Scientist: The target is a putative beta-lactamase-inhibitor-like PepSY-like domain-containing protein from Chryseobacterium.

Target sequence: MKYSITPINLNDMVNWNLISSRAIRKNIVGYITRHYPCVVVDSIEKTKTAYKINLLNDLKLIFTTNGSFVKSSF

Starting nanobody, numbered sequentially: QVQLQESGGGLVQPGGSLRLSCAASGTDSDLFAVGWYRQAPGKERELVASIVGEDTINYAESVEGRFTISRDNVKNTLYLQMNSLKPEDTAMYYCRDHLDNSWGQGTQVTVSS

Backbone model:
Amino acid sequence: MKYSITPINLNDMVNWNLISSRAIRKNIVGYITRHYPCVVVDSIEKTKTAYKINLLNDLKLIFTTNGSFVKSSF
Amino acid sequence: QVQLQESGGGLVQPGGSLRLSCAASGTDSDLFAVGWYRQAPGKERELVASIVGEDTINYAESVEGRFTISRDNVKNTLYLQMNSLKPEDTAMYYCRDHLDNSWGQGTQVTVSS
């Protein structure tokens, strides 16, 4: 798909450095580009056990703090 | 941390071409989510072109058809081929790694008759 979510829009409003590991950041961004290539990331949250990636279409992606995908929800 | 170094800027006449390079080094310098930005005097820095993941490429409307972004993962180098240059393309050009939020020092492009 030629329409792309530009990294600037994600990075200007989203602090990927909340995720301390570059490898984990790469895995999460890679997952999003493969599965949701036209969807913009709205925000990132970190809990004690997970990273929660909120997309603008209201979908939420949950990853463990080790970078493993857990689930998507609503 | 990835370390980025731009090169290839210079003075060129309207209609001319330049090729910018951004050499990446340091730990994990794989250029997975990278882009070129530019900033003209008195203006905000703006995205010019980006590559994210395998082949997600985006261009600013003002440069589409004239500029081409590419990367060489063997050399860990990001490129920007700029053709049909216009005076409004005059700016400092920066490369960025979005995963580390790292910037190069910039290379000046000046398009003037």

Colleague: All structures and binding effects discussed here are predicted, not measured.

Scientist: The first round swaps in D30Y and F32L on the binder. What happens?

Colleague: Predicted binding stays about the same, so neither swap is kept. Binder D30 forms salt bridges with target R22 and K26, whereas Y30 makes a backbone hydrogen bond to R22 and leans on K26. Leucine keeps F32's contacts with target K26 and V29 but loses G30. A new salt bridge from binder D28 to target K26 may offset the losses.

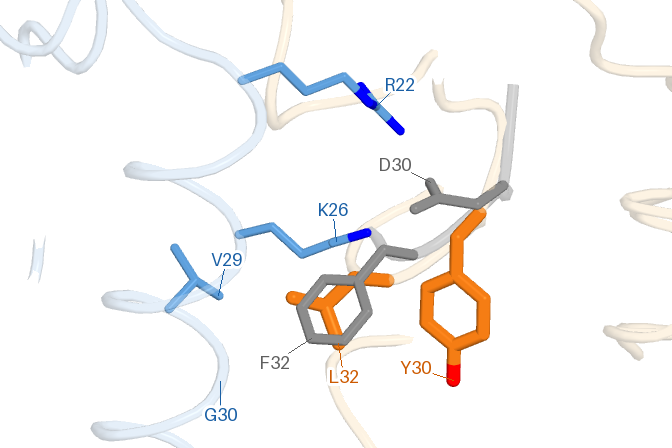
D30Y and F32L beside target R22, K26, V29 and G30, with old side chains gray, new ones orange and target residues blue. Dashes in these pictures mark polar contacts in a single prediction; a bond that most other predictions lack is treated as absent in the text.

Scientist: What about F32Y alone?

Colleague: It leaves predicted binding essentially unchanged, and the starting design stays. Tyrosine also holds target K26 and V29 while losing G30. The binder shifts, and its Y37 gains a hydrogen bond to target D12.

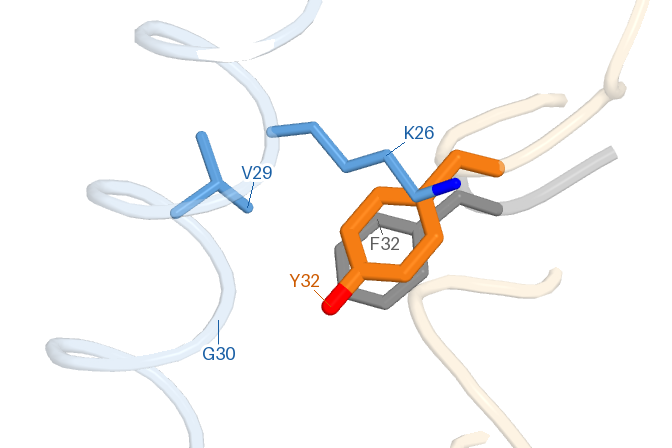
F32Y beside target K26, V29 and G30.

Scientist: And A33W?

Colleague: That is predicted to boost binding, giving the best design so far. Alanine has no lasting contact, while tryptophan lies against target I8, N9, W16 and V29 and hydrogen-bonds to N9. Its broad ring probably fills a largely hydrophobic space that a methyl group cannot. As the binder repositions, its S50 also hydrogen-bonds to target N9 and its V52 and T56 meet target T6, though its L99 leaves target V29.

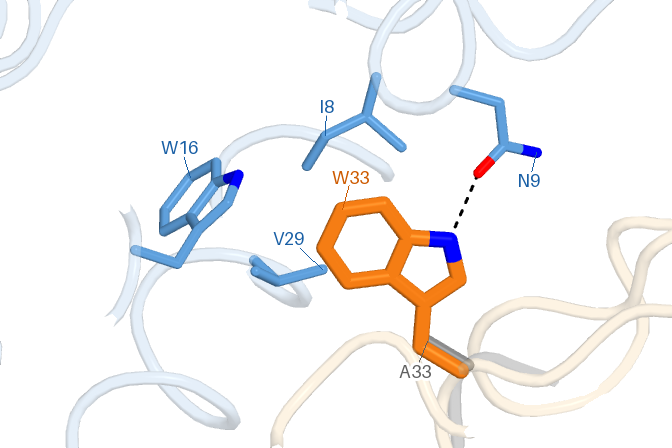
A33W among target I8, N9, W16 and V29.

Scientist: From that design, what do W33A and T56I do?

Colleague: They are predicted to diminish binding and are dropped. Alanine gives up all the tryptophan's contacts. Binder T56 rests on target T6 and T33, while isoleucine only grazes P7, T33 and P37. Losing the ring is the likely cost, although the second swap may contribute.

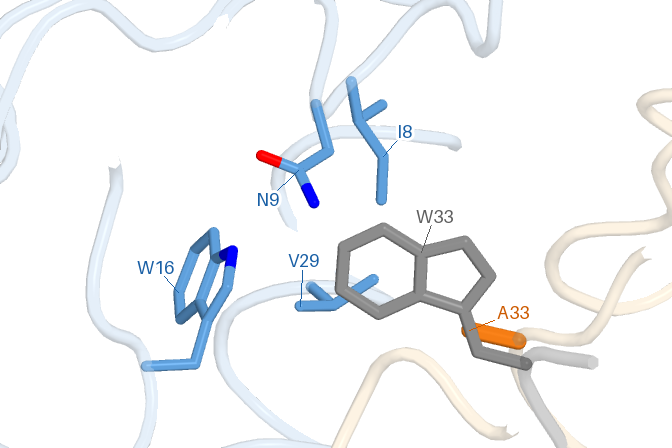
W33A among target I8, N9, W16 and V29.

Scientist: How does F32Y fare with binder W33 present?

Colleague: Predicted binding again holds level, so F32 stays. This time tyrosine keeps target K26 and G30 and loses V29. The added hydroxyl seems tolerated without offering an advantage.

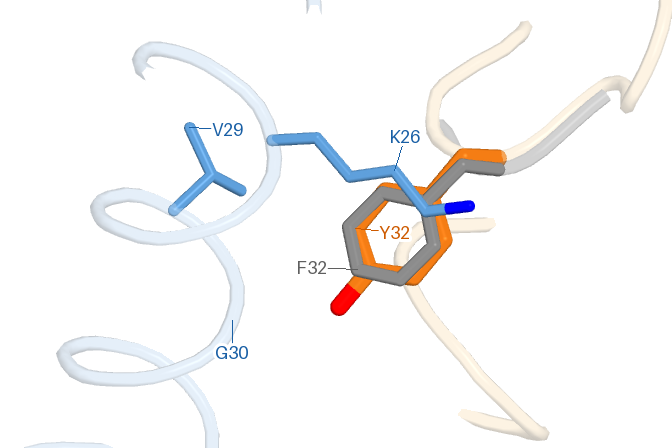
F32Y near target K26, V29 and G30.

Scientist: Suppose W33A comes with N58R?

Colleague: The pair is expected to diminish binding, so it is set aside. Binder position 58 trades target I5 for P7, and the shifted binder gains a salt bridge from its E61 to target K2. That apparently cannot make up for losing the tryptophan's contacts, along with neighboring ones to target N9 and T6.

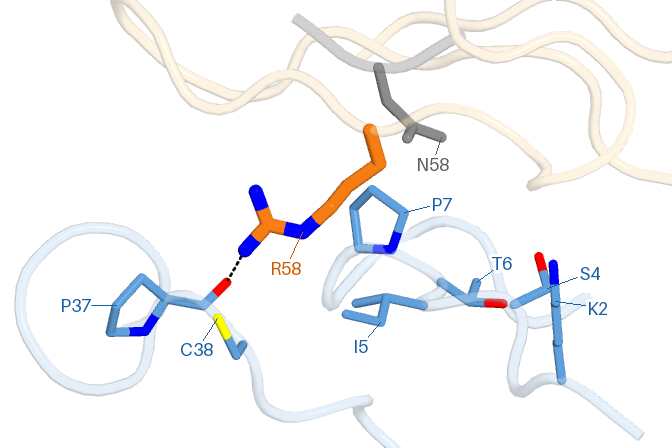
N58R near target K2, I5 and P7.

Scientist: What does the round with F32S show?

Colleague: It is predicted to diminish binding sharply, and is not kept. Phenylalanine covers target K26, V29 and G30, but with serine no reliable bound arrangement emerges. Since leucine and tyrosine are tolerated, I infer that this stretch of target helix needs a sizeable nonpolar surface against it.

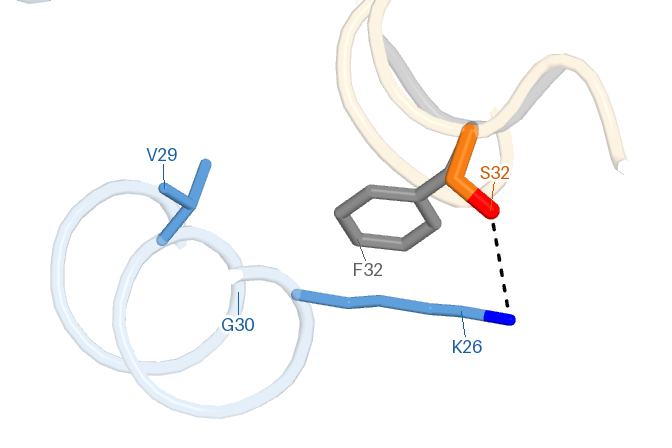
F32S beside target K26, V29 and G30.

Scientist: And L99H?

Colleague: This too is predicted to diminish binding greatly, so leucine stays. Binder L99 nestles against target R22, R25 and K26, with a backbone hydrogen bond to R25. Those charged residues have long hydrocarbon stems, which may suit leucine better than a polar ring. The histidine variant cannot be placed with confidence, so its contacts are unknown.

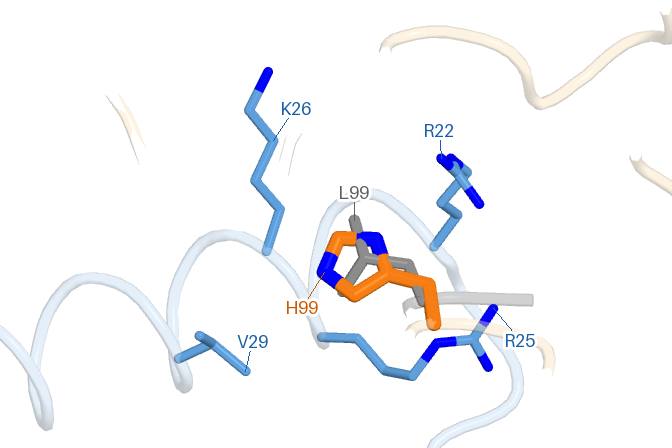
L99H beside target R22, R25, K26 and V29.

Scientist: What comes of D30W with V52P?

Colleague: Together they are predicted to boost binding, and both join the best design so far. Binder position 30 exchanges its salt bridges for contact with target R22, A23 and K26, plus a backbone hydrogen bond to R22. Proline meets target I8 where valine meets T6. Binder V2 and L99 also gain target R22 and V29, respectively, while binder N58 loses target I5. Broader coverage of the helix or a stiffer CDR2 loop could help, but neither swap is isolated.

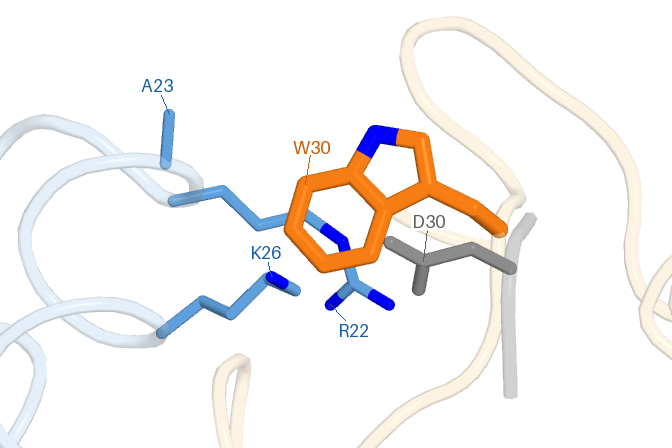
D30W beside target R22, A23 and K26.

Scientist: How about Y59S and L99N?

Colleague: They are expected to diminish binding severely, and both are discarded. Binder Y59 sits against target Y3, and binder L99 against target R22, R25, K26 and V29. The variant has no dependable placement. A polar residue at 99 is suspect given the histidine result, but Y59S could share the blame.

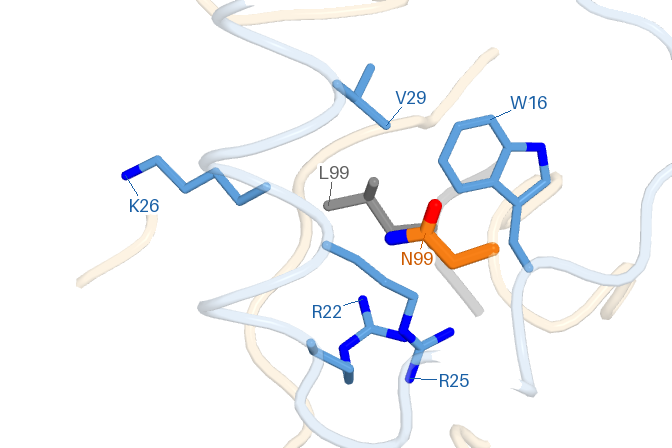
L99N near target W16, R22, R25, K26 and V29.

Scientist: What happens with R96K and D97N?

Colleague: These swaps are predicted to diminish binding steeply and are not retained. Binder R96 forms a salt bridge with target D12, and binder D97 with target R22. Asparagine removes a charge, while lysine keeps one but changes its reach and hydrogen bonding. Either could matter, and the variant's modelled position is too uncertain to tell.

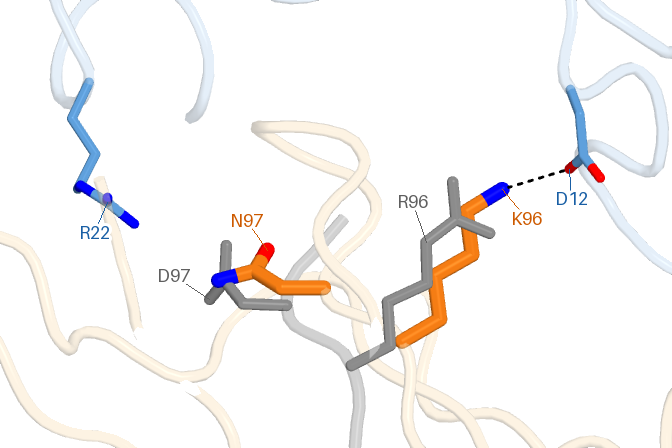
R96K and D97N with target D12 and R22.

Scientist: And S50L with Y59K?

Colleague: The prediction is a boost in binding, making this the best design so far. Binder S50 only brushes target N9, whereas leucine settles against target L10, a natural hydrophobic partner. Lysine gives up Y59's contact with target Y3 and finds no stable replacement. The binder also shifts, adding a backbone hydrogen bond from its G53 to target T33 and a salt bridge from its D55 to target K26. Neither swap can take sole credit.

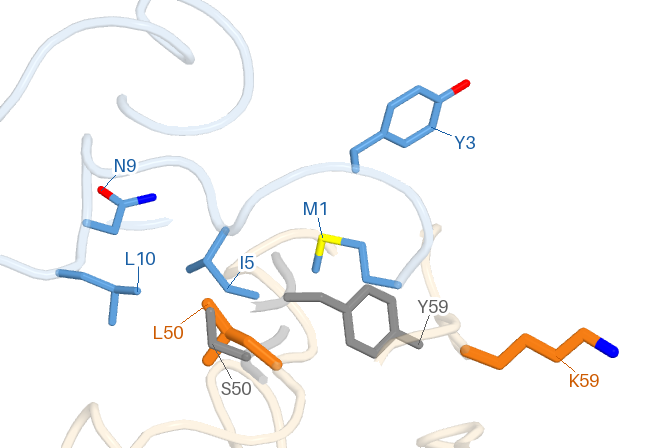
S50L and Y59K near target Y3, I5, N9 and L10.

Scientist: Building on that, what do F32Q and D100Y do?

Colleague: They are predicted to diminish binding heavily, so neither carries forward. Glutamine puts a polar group where binder F32 covers the target helix. Tyrosine removes the charge that pairs binder D100 with target R22 and R25. Both are plausible costs, but there is no trustworthy complex to inspect.

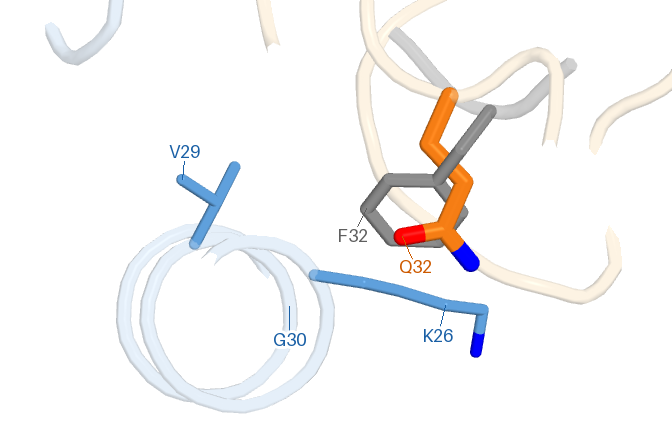
F32Q laid onto the earlier design's pose, beside target K26, V29 and G30.

Scientist: What about D100Y by itself?

Colleague: Even alone, it is predicted to diminish binding sharply, and aspartate stays. Binder D100 has those salt bridges and a backbone hydrogen bond to target N17. Tyrosine instead lies against target W16, with the binder docked differently. This suggests that negative charge beside the target's arginines helps set the orientation.

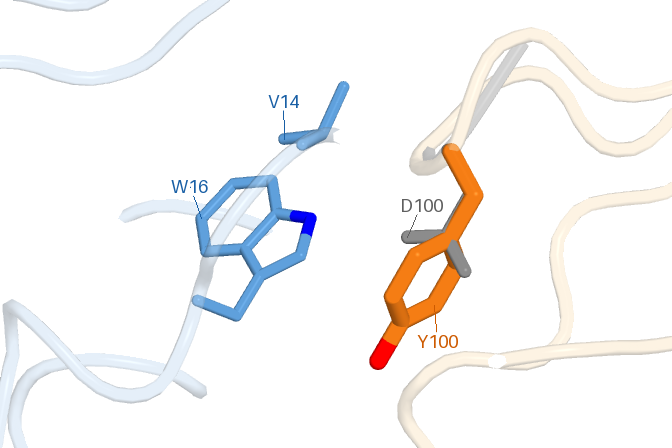
D100Y near target V14 and W16, with the old binder laid onto the new pose.

Scientist: How does W33Q fare?

Colleague: It is expected to diminish binding greatly, so tryptophan remains. Binder W33 touches target N9, W16 and V29, while the glutamine variant finds no convincing fit. Glutamine can form hydrogen bonds, but that evidently does not replace a large aromatic surface.

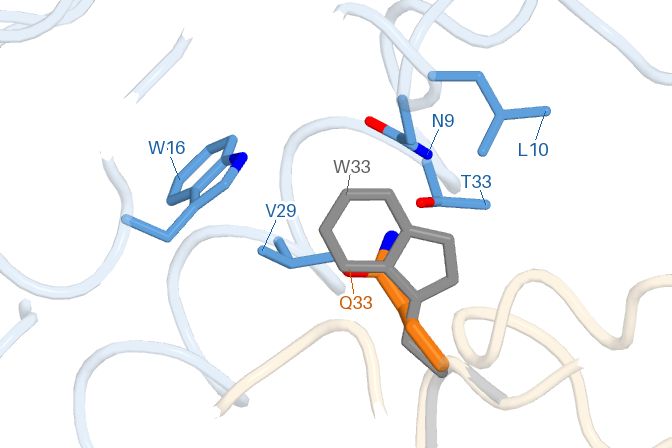
W33Q laid onto the earlier design's pose, near target N9, W16 and V29.

Scientist: And a round with W33A and E54D?

Colleague: That pair is predicted to diminish binding substantially and is dropped. Alanine merely skims target I8 in place of the tryptophan's contacts. Binder E54 rests against target R34, whereas the shorter aspartate hardly reaches T33. Binder L50 also loses target L10. The result fits the other losses of W33, though E54D may add to it.

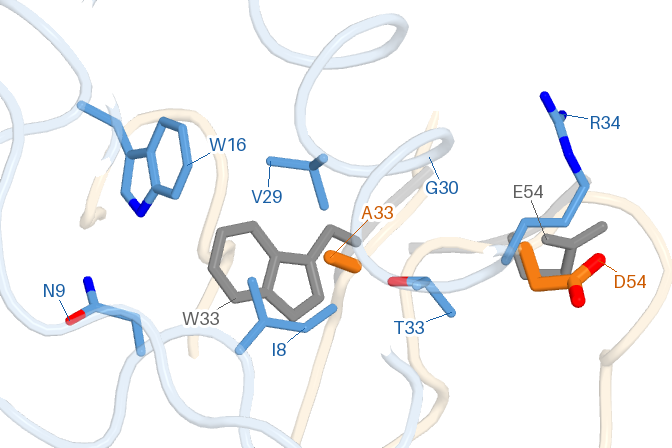
W33A and E54D near target I8, N9, W16, V29, T33 and R34.

Scientist: What about W33Y with P52A?

Colleague: They are predicted to diminish binding by a wide margin, and neither is kept. Tyrosine preserves the contacts with target N9, W16 and V29 and hydrogen-bonds to N9's backbone. Alanine meets target I8, replacing proline's faint contact with T33. These local contacts do not explain the drop. It may come from a shift that separates binder L50, G53 and D55 from target L10, T33 and K26, respectively.

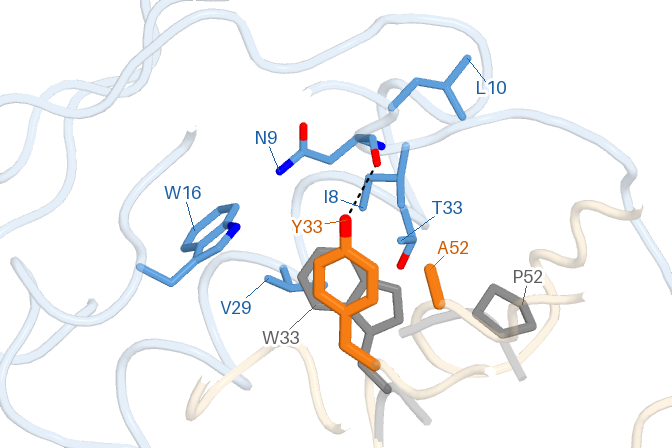
W33Y and P52A near target I8, N9, L10, W16, V29 and T33.

Scientist: Which design is best overall?

Colleague: The one carrying D30W, A33W, S50L, V52P and Y59K. Together these are predicted to boost binding greatly over the start, with a confidently modelled interface.

Its sequence is: QVQLQESGGGLVQPGGSLRLSCAASGTDSWLFWVGWYRQAPGKERELVALIPGEDTINKAESVEGRFTISRDNVKNTLYLQMNSLKPEDTAMYYCRDHLDNSWGQGTQVTVSS

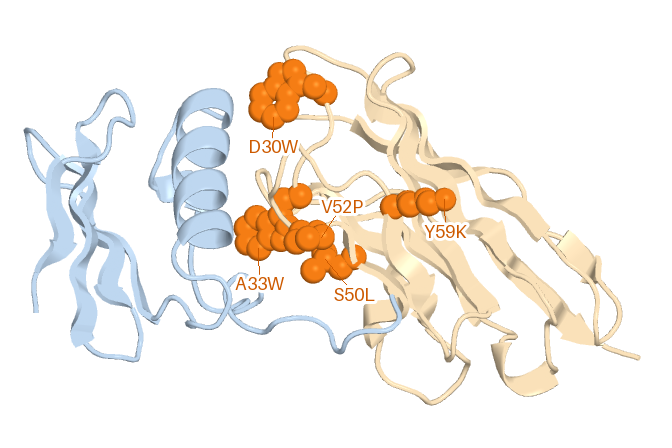
The final complex, with the target pale blue, the binder pale orange and side chains that differ from the start as orange spheres.

Scientist: So what does this target want from a binder?

Colleague: The predictions favor a hydrophobic center supported by matched charges. Binder position 33 prefers tryptophan against target N9, W16 and V29, the only gain traced to a single swap. Binder position 32 needs a bulky, mostly nonpolar side chain over target K26 and V29, and binder L99 suits the stems of target R22, R25 and K26. For charge, they favor binder D100 facing target R22 and R25, and keeping binder R96 and D97 opposite target D12 and R22, though those two are only changed together.

They also favor binder W30 with P52, and L50 with K59, each supported only as a pair. They argue against small or polar replacements for the rings at 32 and 33, polar residues at 99, and removing the acidic side chains at 97 and 100.